# Fitting an antibody to a patch of strands and loops

A protein surface that mixes aromatic and aliphatic side chains with charges and exposed backbone poses a chemical problem: a binder has to cover the oily parts without leaving polar groups buried and unpaired. The site here was such a surface, on the branched-chain alpha-keto acid dehydrogenase subunit E2 from Thalassoglobus.

Target sequence, possibly a single domain: MTQDPFSEEIQQVTVPDLGTENRPVSLVNWLVSPDAKVIAGERIAELLVDSTLFHLESEHNGRLKKYLVPSGVEVQTGDFIAEIEVEKAEEY

Starting antibody Fv: VH: EVQLVESGGGLVQPGGSLRLSCAASGFTFSDYDMTWVRQAPGKGLEWVSYIQKYRGYTYYADSVKGRFTISRDNSKNTLYLQMNSLRAEDTAVYYCARGSPEGYSFFMDVWGQGTLVTVSS VL: DIQMTQSPSSLSASVGDRVTITCQASQDIRNMFNWYQQKPGKAPKLLIYDISKLHTGVPSRFSGSGSGTDFTFTISSLQPEDIATYYCQQTFIVPFTFGQGTKVEIK

A model of the two together, with the target as the first chain:
Amino acid sequence: MTQDPFSEEIQQVTVPDLGTENRPVSLVNWLVSPDAKVIAGERIAELLVDSTLFHLESEHNGRLKKYLVPSGVEVQTGDFIAEIEVEKAEEY
Amino acid sequence: EVQLVESGGGLVQPGGSLRLSCAASGFTFSDYDMTWVRQAPGKGLEWVSYIQKYRGYTYYADSVKGRFTISRDNSKNTLYLQMNSLRAEDTAVYYCARGSPEGYSFFMDVWGQGTLVTVSS
Amino acid sequence: DIQMTQSPSSLSASVGDRVTITCQASQDIRNMFNWYQQKPGKAPKLLIYDISKLHTGVPSRFSGSGSGTDFTFTISSLQPEDIATYYCQQTFIVPFTFGQGTKVEIK
Repeated sequence: MTQDPFSEEIQQVTVPDLGTENRPVSLVNWLVSPDAKVIAGERIAELLVDSTLFHLESEHNGRLKKYLVPSGVEVQTGDFIAEIEVEKAEEY
Repeated sequence: EVQLVESGGGLVQPGGSLRLSCAASGFTFSDYDMTWVRQAPGKGLEWVSYIQKYRGYTYYADSVKGRFTISRDNSKNTLYLQMNSLRAEDTAVYYCARGSPEGYSFFMDVWGQGTLVTVSS
Repeated sequence: DIQMTQSPSSLSASVGDRVTITCQASQDIRNMFNWYQQKPGKAPKLLIYDISKLHTGVPSRFSGSGSGTDFTFTISSLQPEDIATYYCQQTFIVPFTFGQGTKVEIK
């Protein structure tokens, strides 16, 4: 067996392109607490454009390290809104 | 030493305007979100406004929305609060406060001494 | 807006007493919860952030606990210099609301 997993890797969570063009996106709720474990595909935030609610999902297994913006604020496509501490999986 | 010093308070008539300043020193001002909190005489703390460090997005309490404008000048290490259409209920000590260094938790770790705004005929 | 309700509104205790203040949020605010101290005539001072983490330089007689909607602030042995008003605050959802405050006095 090899050594311990690699050092922590921090990845930025960004507001995805929701097809909203220049319309503002509201981050209405964080679904996962800071320091909580997350898995890929887990819903982590609710984003609202007009009257349509979108669920933002984690792209990684790891830990939601921190919010970069609070709930109840407007954001733009491409904004960094959280950091995830990614745990590299052992491969074959 | 990390310091925040408010200025610009005073006596003003209803409907008048004031601009508050908050001079920051001892830290990298542009790395921090900044907040205004007020306290009416004999009352508790009321969050007023918040401005983000990078994008400059601004947020306001409903009681001041449309009348107050928060802004910052990172080249002067200064936070501002423009207060228009002042009302008697805006009478308070106004504090500026520094947010957390990483945007984490959004607590307010350094506070100024406050500046008094009195709105009276 | 999230309402933060503190209890009691005021209290008197003797030096050395254990003092407990509670704060209830109108909804789950995760761990985004802080305690501040304000001595008479002074600016507020951060004591505790993220429910239970002591800010730098805060004496160990101060502690915080709780989760979700119900939070507790404790002074394990009240000292004369602890005369102040204590405020809870949530920072989960803008606006970042404060509790109404709890005034602590010495008997």

All structures and binding effects below were computed, and however believable, none was measured. Antibody residues are marked HC (heavy chain) or LC (light chain), and unmarked residues belong to the target. Numbering runs sequentially along each chain.

## Trial 1: HC positions 103 and 106

HC Gly103 to Thr was paired with HC Phe106 to Leu, both in CDR-H3. The glycine had grazed Tyr67, while the phenylalanine lay against Leu68, Val69 and Pro70.

Predicted binding was weaker than for the starting design, which remained the running best. The threonine only brushed Lys66, the leucine found no lasting contact, and HC Tyr104 came off Lys66. Leucine probably lacked the reach of the ring, although this trial could not separate the swaps.

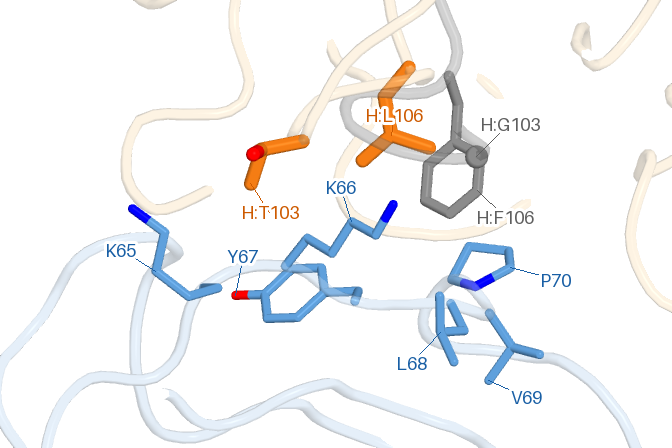
HC Gly103 to Thr and HC Phe106 to Leu beside Lys66 through Pro70, with old side chains gray, new ones orange and target residues blue. Dashes in these pictures mark polar contacts in a single prediction; the description keeps to bonds found in a majority of the models.

## Trial 2: LC position 32

LC Met32 to Leu changed a CDR-L1 residue that rested on Tyr67.

The model favored the swap with stronger binding, and it entered the running best. Leucine kept Tyr67 and also reached Pro34. Its branched, less flexible side chain may have fitted these two rings more snugly.

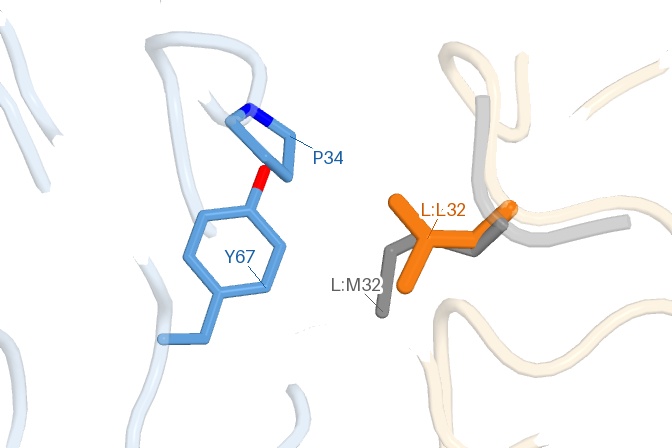
LC Met32 to Leu beside Pro34 and Tyr67.

## Trial 3: LC positions 30 and 93

LC Arg30 to Lys came with LC Ile93 to Glu. The arginine, in CDR-L1, had hydrogen-bonded to the Trp30 backbone and touched Ser33; the isoleucine, in CDR-L3, lay against Ser71.

This design was more likely to bind, by the model, and both swaps were carried forward. Each new residue kept its predecessor's contacts, while LC Phe92 gained packing against Ser71. A subtle settling of CDR-L3 may have helped, but neither swap could be credited alone.

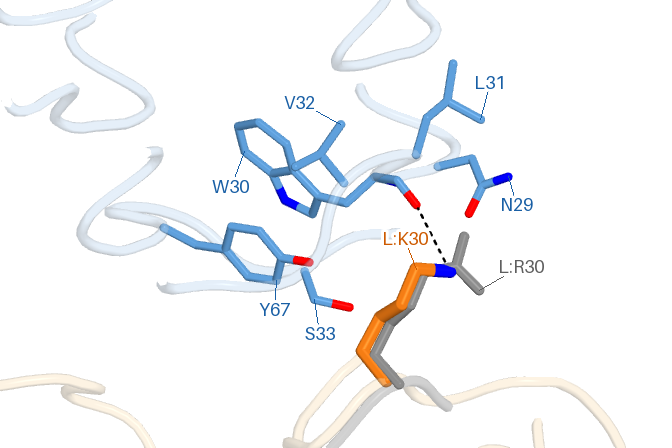
LC Arg30 to Lys near Trp30 and Ser33.

## Trial 4: LC position 92

LC Phe92 to Leu replaced a CDR-L3 ring that contacted Trp30, Tyr67 and Ser71. The residue's backbone also hydrogen-bonded to that of Ser71.

Predicted binding weakened, so phenylalanine stayed. Leucine still met Trp30 and Tyr67 and held the backbone bond, but lost the packing on Ser71. Added hydrogen bonds, including one from HC Tyr57 to Gln76, apparently could not make up for a broad aromatic face.

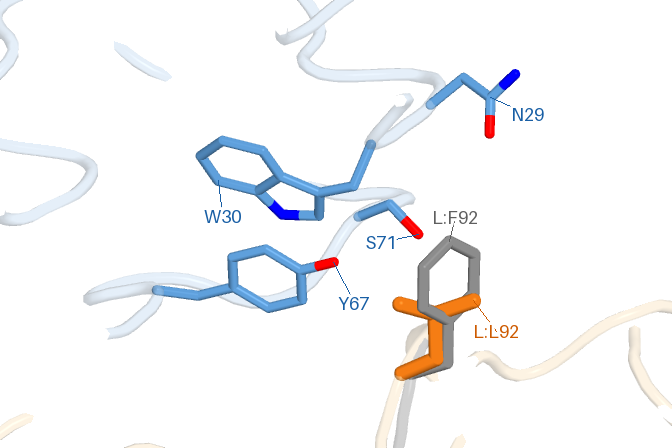
LC Phe92 to Leu among Trp30, Tyr67 and Ser71.

## Trial 5: HC position 59 and LC position 96

HC Tyr59 to Glu, in CDR-H2, accompanied LC Phe96 to Ser, in CDR-L3. Both rings had covered Pro70, and the tyrosine also met Val73.

The pair was less likely to bind, by the model, and was dropped. Glutamate kept Val73 and hydrogen-bonded to the Glu74 backbone, but serine made no stable contact, and LC Lys30 lost its bond to Trp30. Taking two rings away from Pro70 was the likely cost.

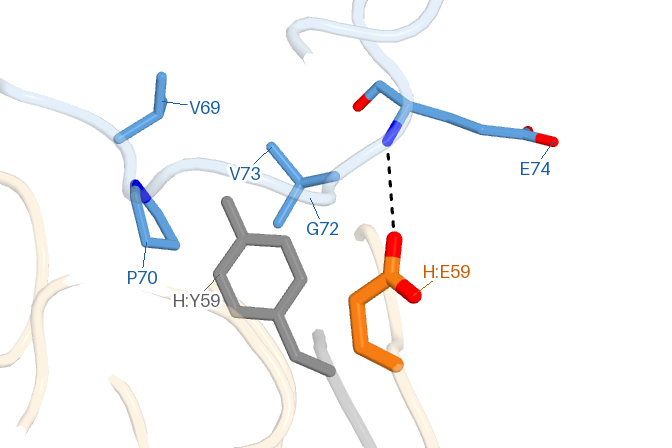
HC Tyr59 to Glu near Pro70, Val73 and Glu74.

## Trial 6: LC positions 31 and 92

LC Asn31 to His altered a residue at the edge of Pro34, while LC Phe92 to Arg replaced the ring against Trp30, Tyr67 and Ser71.

Predicted binding was far weaker, and the running best stood. The model could not place this variant reliably, so its contacts were unknown. A positive charge may have been a poor substitute for the buried ring, though the histidine could also have contributed.

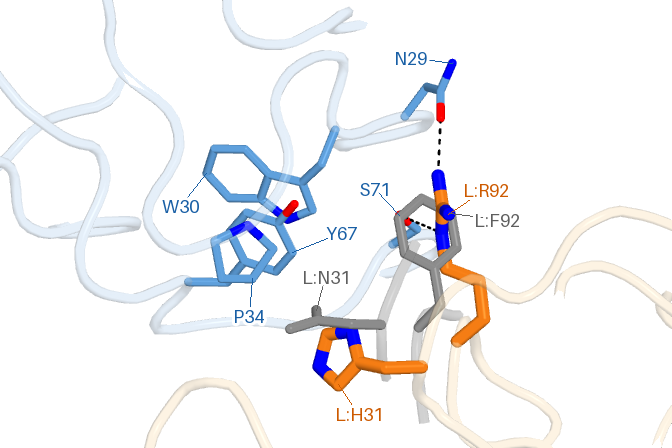
LC Asn31 to His and LC Phe92 to Arg with Trp30, Pro34, Tyr67 and Ser71.

## Trial 7: LC position 32

LC Leu32 to Pro changed the side chain spanning Pro34 and Tyr67.

The swap was rejected, with much weaker computed binding. Proline retained only Tyr67, and the bond from LC Lys30 to Trp30 disappeared. Because proline restricts the backbone and lacks an amide hydrogen, it may have distorted CDR-L1 as well as shortening its reach.

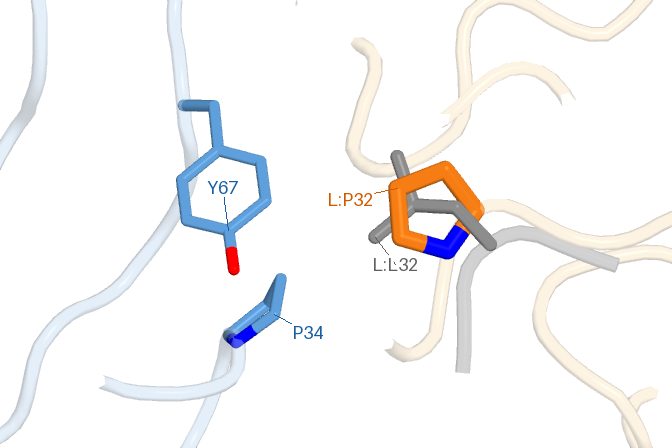
LC Leu32 to Pro beside Pro34 and Tyr67.

## Trial 8: LC positions 93 and 96

LC Glu93 to Tyr and LC Phe96 to Tyr changed CDR-L3 residues that touched Ser71 and Pro70, respectively.

Modelled binding was weaker, and neither was kept. Both contacts survived and LC Tyr93 added Gly72, but LC Lys30 lost its bond to Trp30. A hydroxyl buried near Pro70 might have been costly, though the contacts gave no clear explanation.

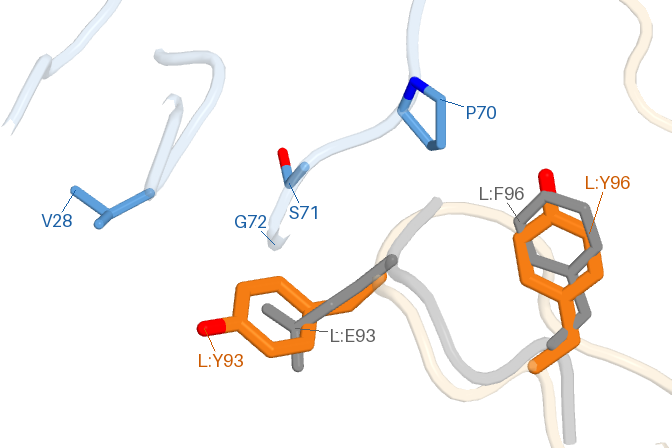
LC Glu93 to Tyr and LC Phe96 to Tyr near Pro70, Ser71 and Gly72.

## Trial 9: HC position 52 and LC position 31

HC Gln52 to Phe was combined with LC Asn31 to Tyr. The CDR-H2 glutamine had hydrogen-bonded to the Leu68 backbone, whereas the asparagine only skimmed Pro34.

By the model, the variant was less likely to bind, leaving the running best unchanged. The new rings merely grazed Leu68 and Pro34. HC Tyr57 gained a bond to Gln76, but the bonds to Leu68 and Trp30 were lost. The pair seemingly gave up polar pairing for little packing.

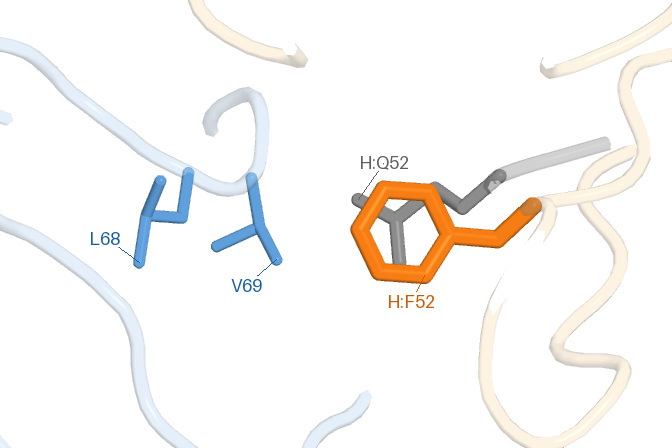
HC Gln52 to Phe beside Leu68 and Val69.

## Trial 10: HC position 104 and LC position 92

HC Tyr104 to Asp replaced a CDR-H3 ring that now rested on Pro34, and LC Phe92 to Asn replaced the one on Trp30, Tyr67 and Ser71.

Predicted binding became far weaker, and both were discarded. The antibody shifted on the target, with aspartate barely reaching Lys66 and HC Tyr57 bonding to Gln76. LC Asn92 made backbone bonds to Ser71 but no packing. Uncovering Trp30 and Tyr67 probably contributed to the loss.

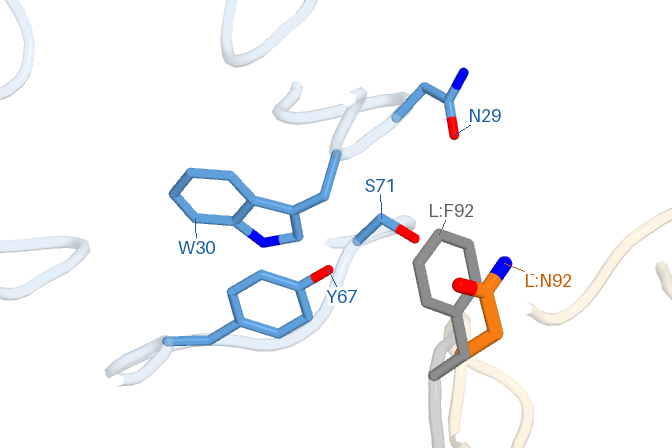
LC Phe92 to Asn among Trp30, Tyr67 and Ser71.

## Trial 11: HC positions 59 and 104

HC Tyr59 to Trp came with HC Tyr104 to Thr. The first tyrosine had contacted Pro70 and Val73, the second Pro34.

Stronger predicted binding made this the running best. Tryptophan spread across Val69, Pro70 and Val73, threonine settled against Lys66, and HC Phe106 picked up contact with Leu68. Wider coverage of this nonpolar stretch was a plausible cause, although neither swap was tested alone.

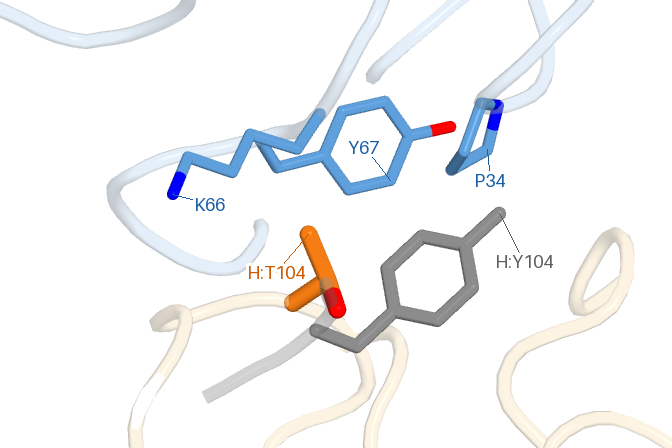
HC Tyr104 to Thr near Pro34, Lys66 and Tyr67.

## Trial 12: LC position 92

LC Phe92 to Gly changed only the residue lying against Trp30, Tyr67 and Ser71.

The result was far less likely to bind, by the model, and phenylalanine was retained. Glycine still bonded to Ser71 through its backbone, but all the ring's packing vanished, and LC Lys30 left Ser33. Backbone pairing alone appeared insufficient, and glycine may also have loosened the loop.

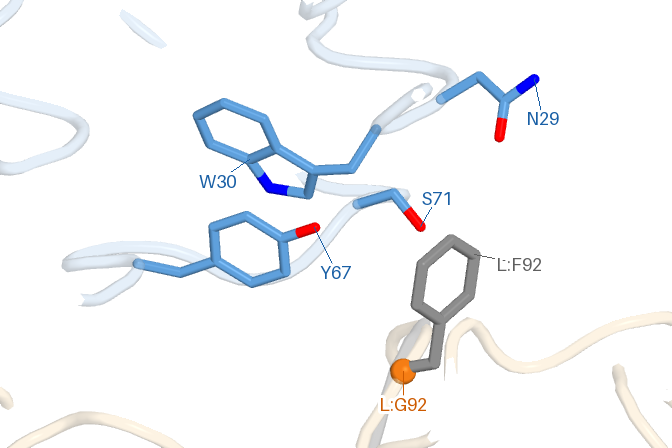
LC Phe92 to Gly with Trp30, Tyr67 and Ser71.

## Trial 13: HC position 106 and LC position 91

HC Phe106 to Met was paired with LC Thr91 to Val. The ring had covered Leu68, Val69 and Pro70, while the CDR-L3 threonine just brushed Pro70.

Computed binding was weaker, so the pair was set aside. Neither new residue held a contact with the target. Like leucine in trial 1, methionine was hydrophobic yet failed to reproduce the ring's packing, suggesting that shape mattered here.

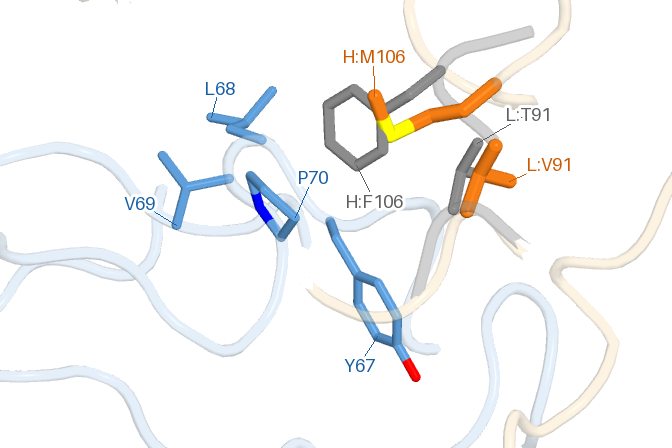
HC Phe106 to Met and LC Thr91 to Val beside Leu68, Val69 and Pro70.

## Trial 14: LC positions 32 and 94

LC Leu32 to Tyr accompanied LC Val94 to Trp. The leucine had touched Pro34 and Tyr67; the CDR-L3 valine met Pro70 and Val73 and paired backbones with Ser71.

The model predicted much weaker binding, and the running best held. No dependable bound arrangement emerged. One or both large rings may have crowded a close-fitting position, but no contacts were available to confirm this.

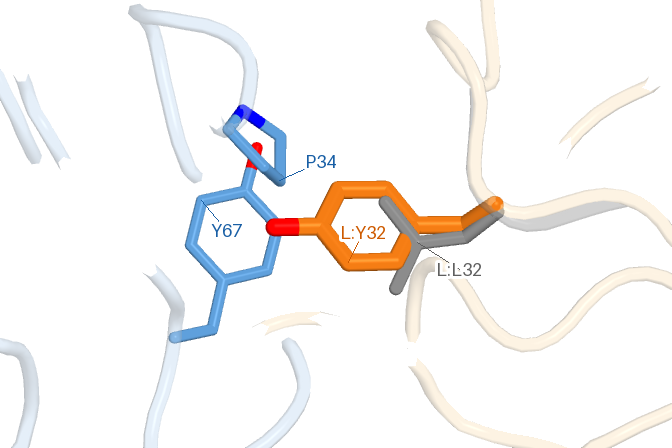
LC Leu32 to Tyr near Pro34 and Tyr67, with the variant superimposed on the earlier design's pose.

## Trial 15: HC position 103

HC Gly103 to Thr, this time alone, changed the residue that grazed Tyr67.

Predicted binding was essentially unchanged, and glycine stayed. Threonine made only a glancing contact with Lys66. Although the surrounding design had changed since trial 1, this pointed to HC Phe106 to Leu as the likelier cause of that earlier loss.

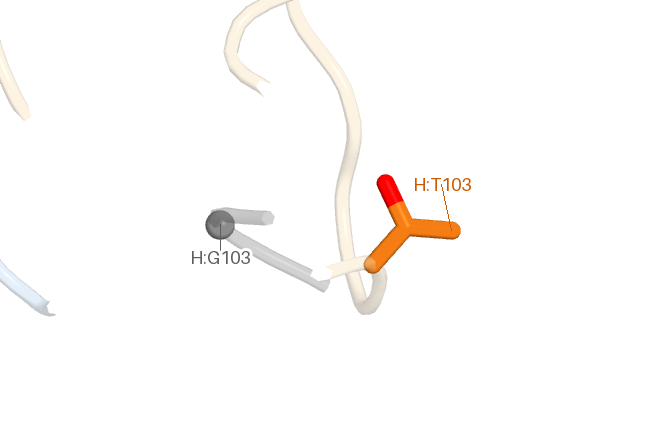
HC Gly103 to Thr, with the old binder superimposed on the new pose.

## The final design and what the predictions favored

The overall best came from trial 11, with a confidently modelled interface and far stronger predicted binding than the start. It carried HC Tyr59 to Trp, HC Tyr104 to Thr, LC Arg30 to Lys, LC Met32 to Leu and LC Ile93 to Glu.

Final antibody Fv: VH: EVQLVESGGGLVQPGGSLRLSCAASGFTFSDYDMTWVRQAPGKGLEWVSYIQKYRGYTWYADSVKGRFTISRDNSKNTLYLQMNSLRAEDTAVYYCARGSPEGTSFFMDVWGQGTLVTVSS VL: DIQMTQSPSSLSASVGDRVTITCQASQDIKNLFNWYQQKPGKAPKLLIYDISKLHTGVPSRFSGSGSGTDFTFTISSLQPEDIATYYCQQTFEVPFTFGQGTKVEIK

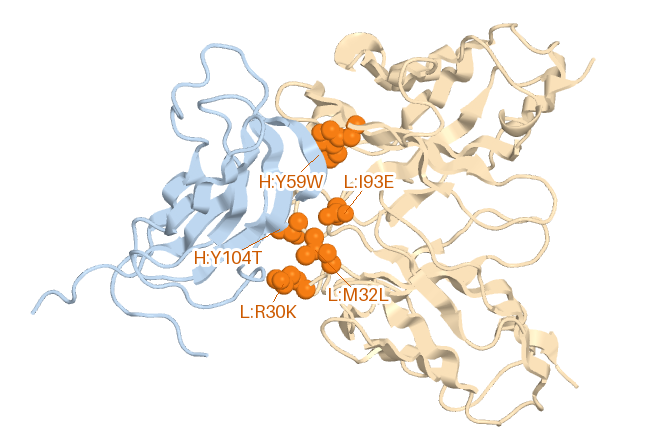
The whole final complex, with the target pale blue, the binder pale orange and side chains that differ from the start as orange spheres.

The predictions favored broad nonpolar coverage around Pro70, supplied by aromatic HC Trp59, HC Phe106 and LC Phe96 together with compact LC Val94. The clearest single-swap evidence supported a ring at LC position 92, against Trp30 and Tyr67, and leucine at LC position 32, spanning Pro34 and Tyr67. Exposed target backbone found partners too: Ser71 paired with the CDR-L3 backbone, and Leu68 with HC Gln52. Polar side chains were accommodated at LC Lys30, LC Glu93 and HC Thr104, beside Ser33, Ser71 and Lys66.

The predictions argued against shrinking LC Phe92 or putting proline at LC position 32. Less directly, paired swaps argued against stripping rings from around Pro70, giving up the HC Gln52 hydrogen bond, or enlarging LC positions 32 and 94 together.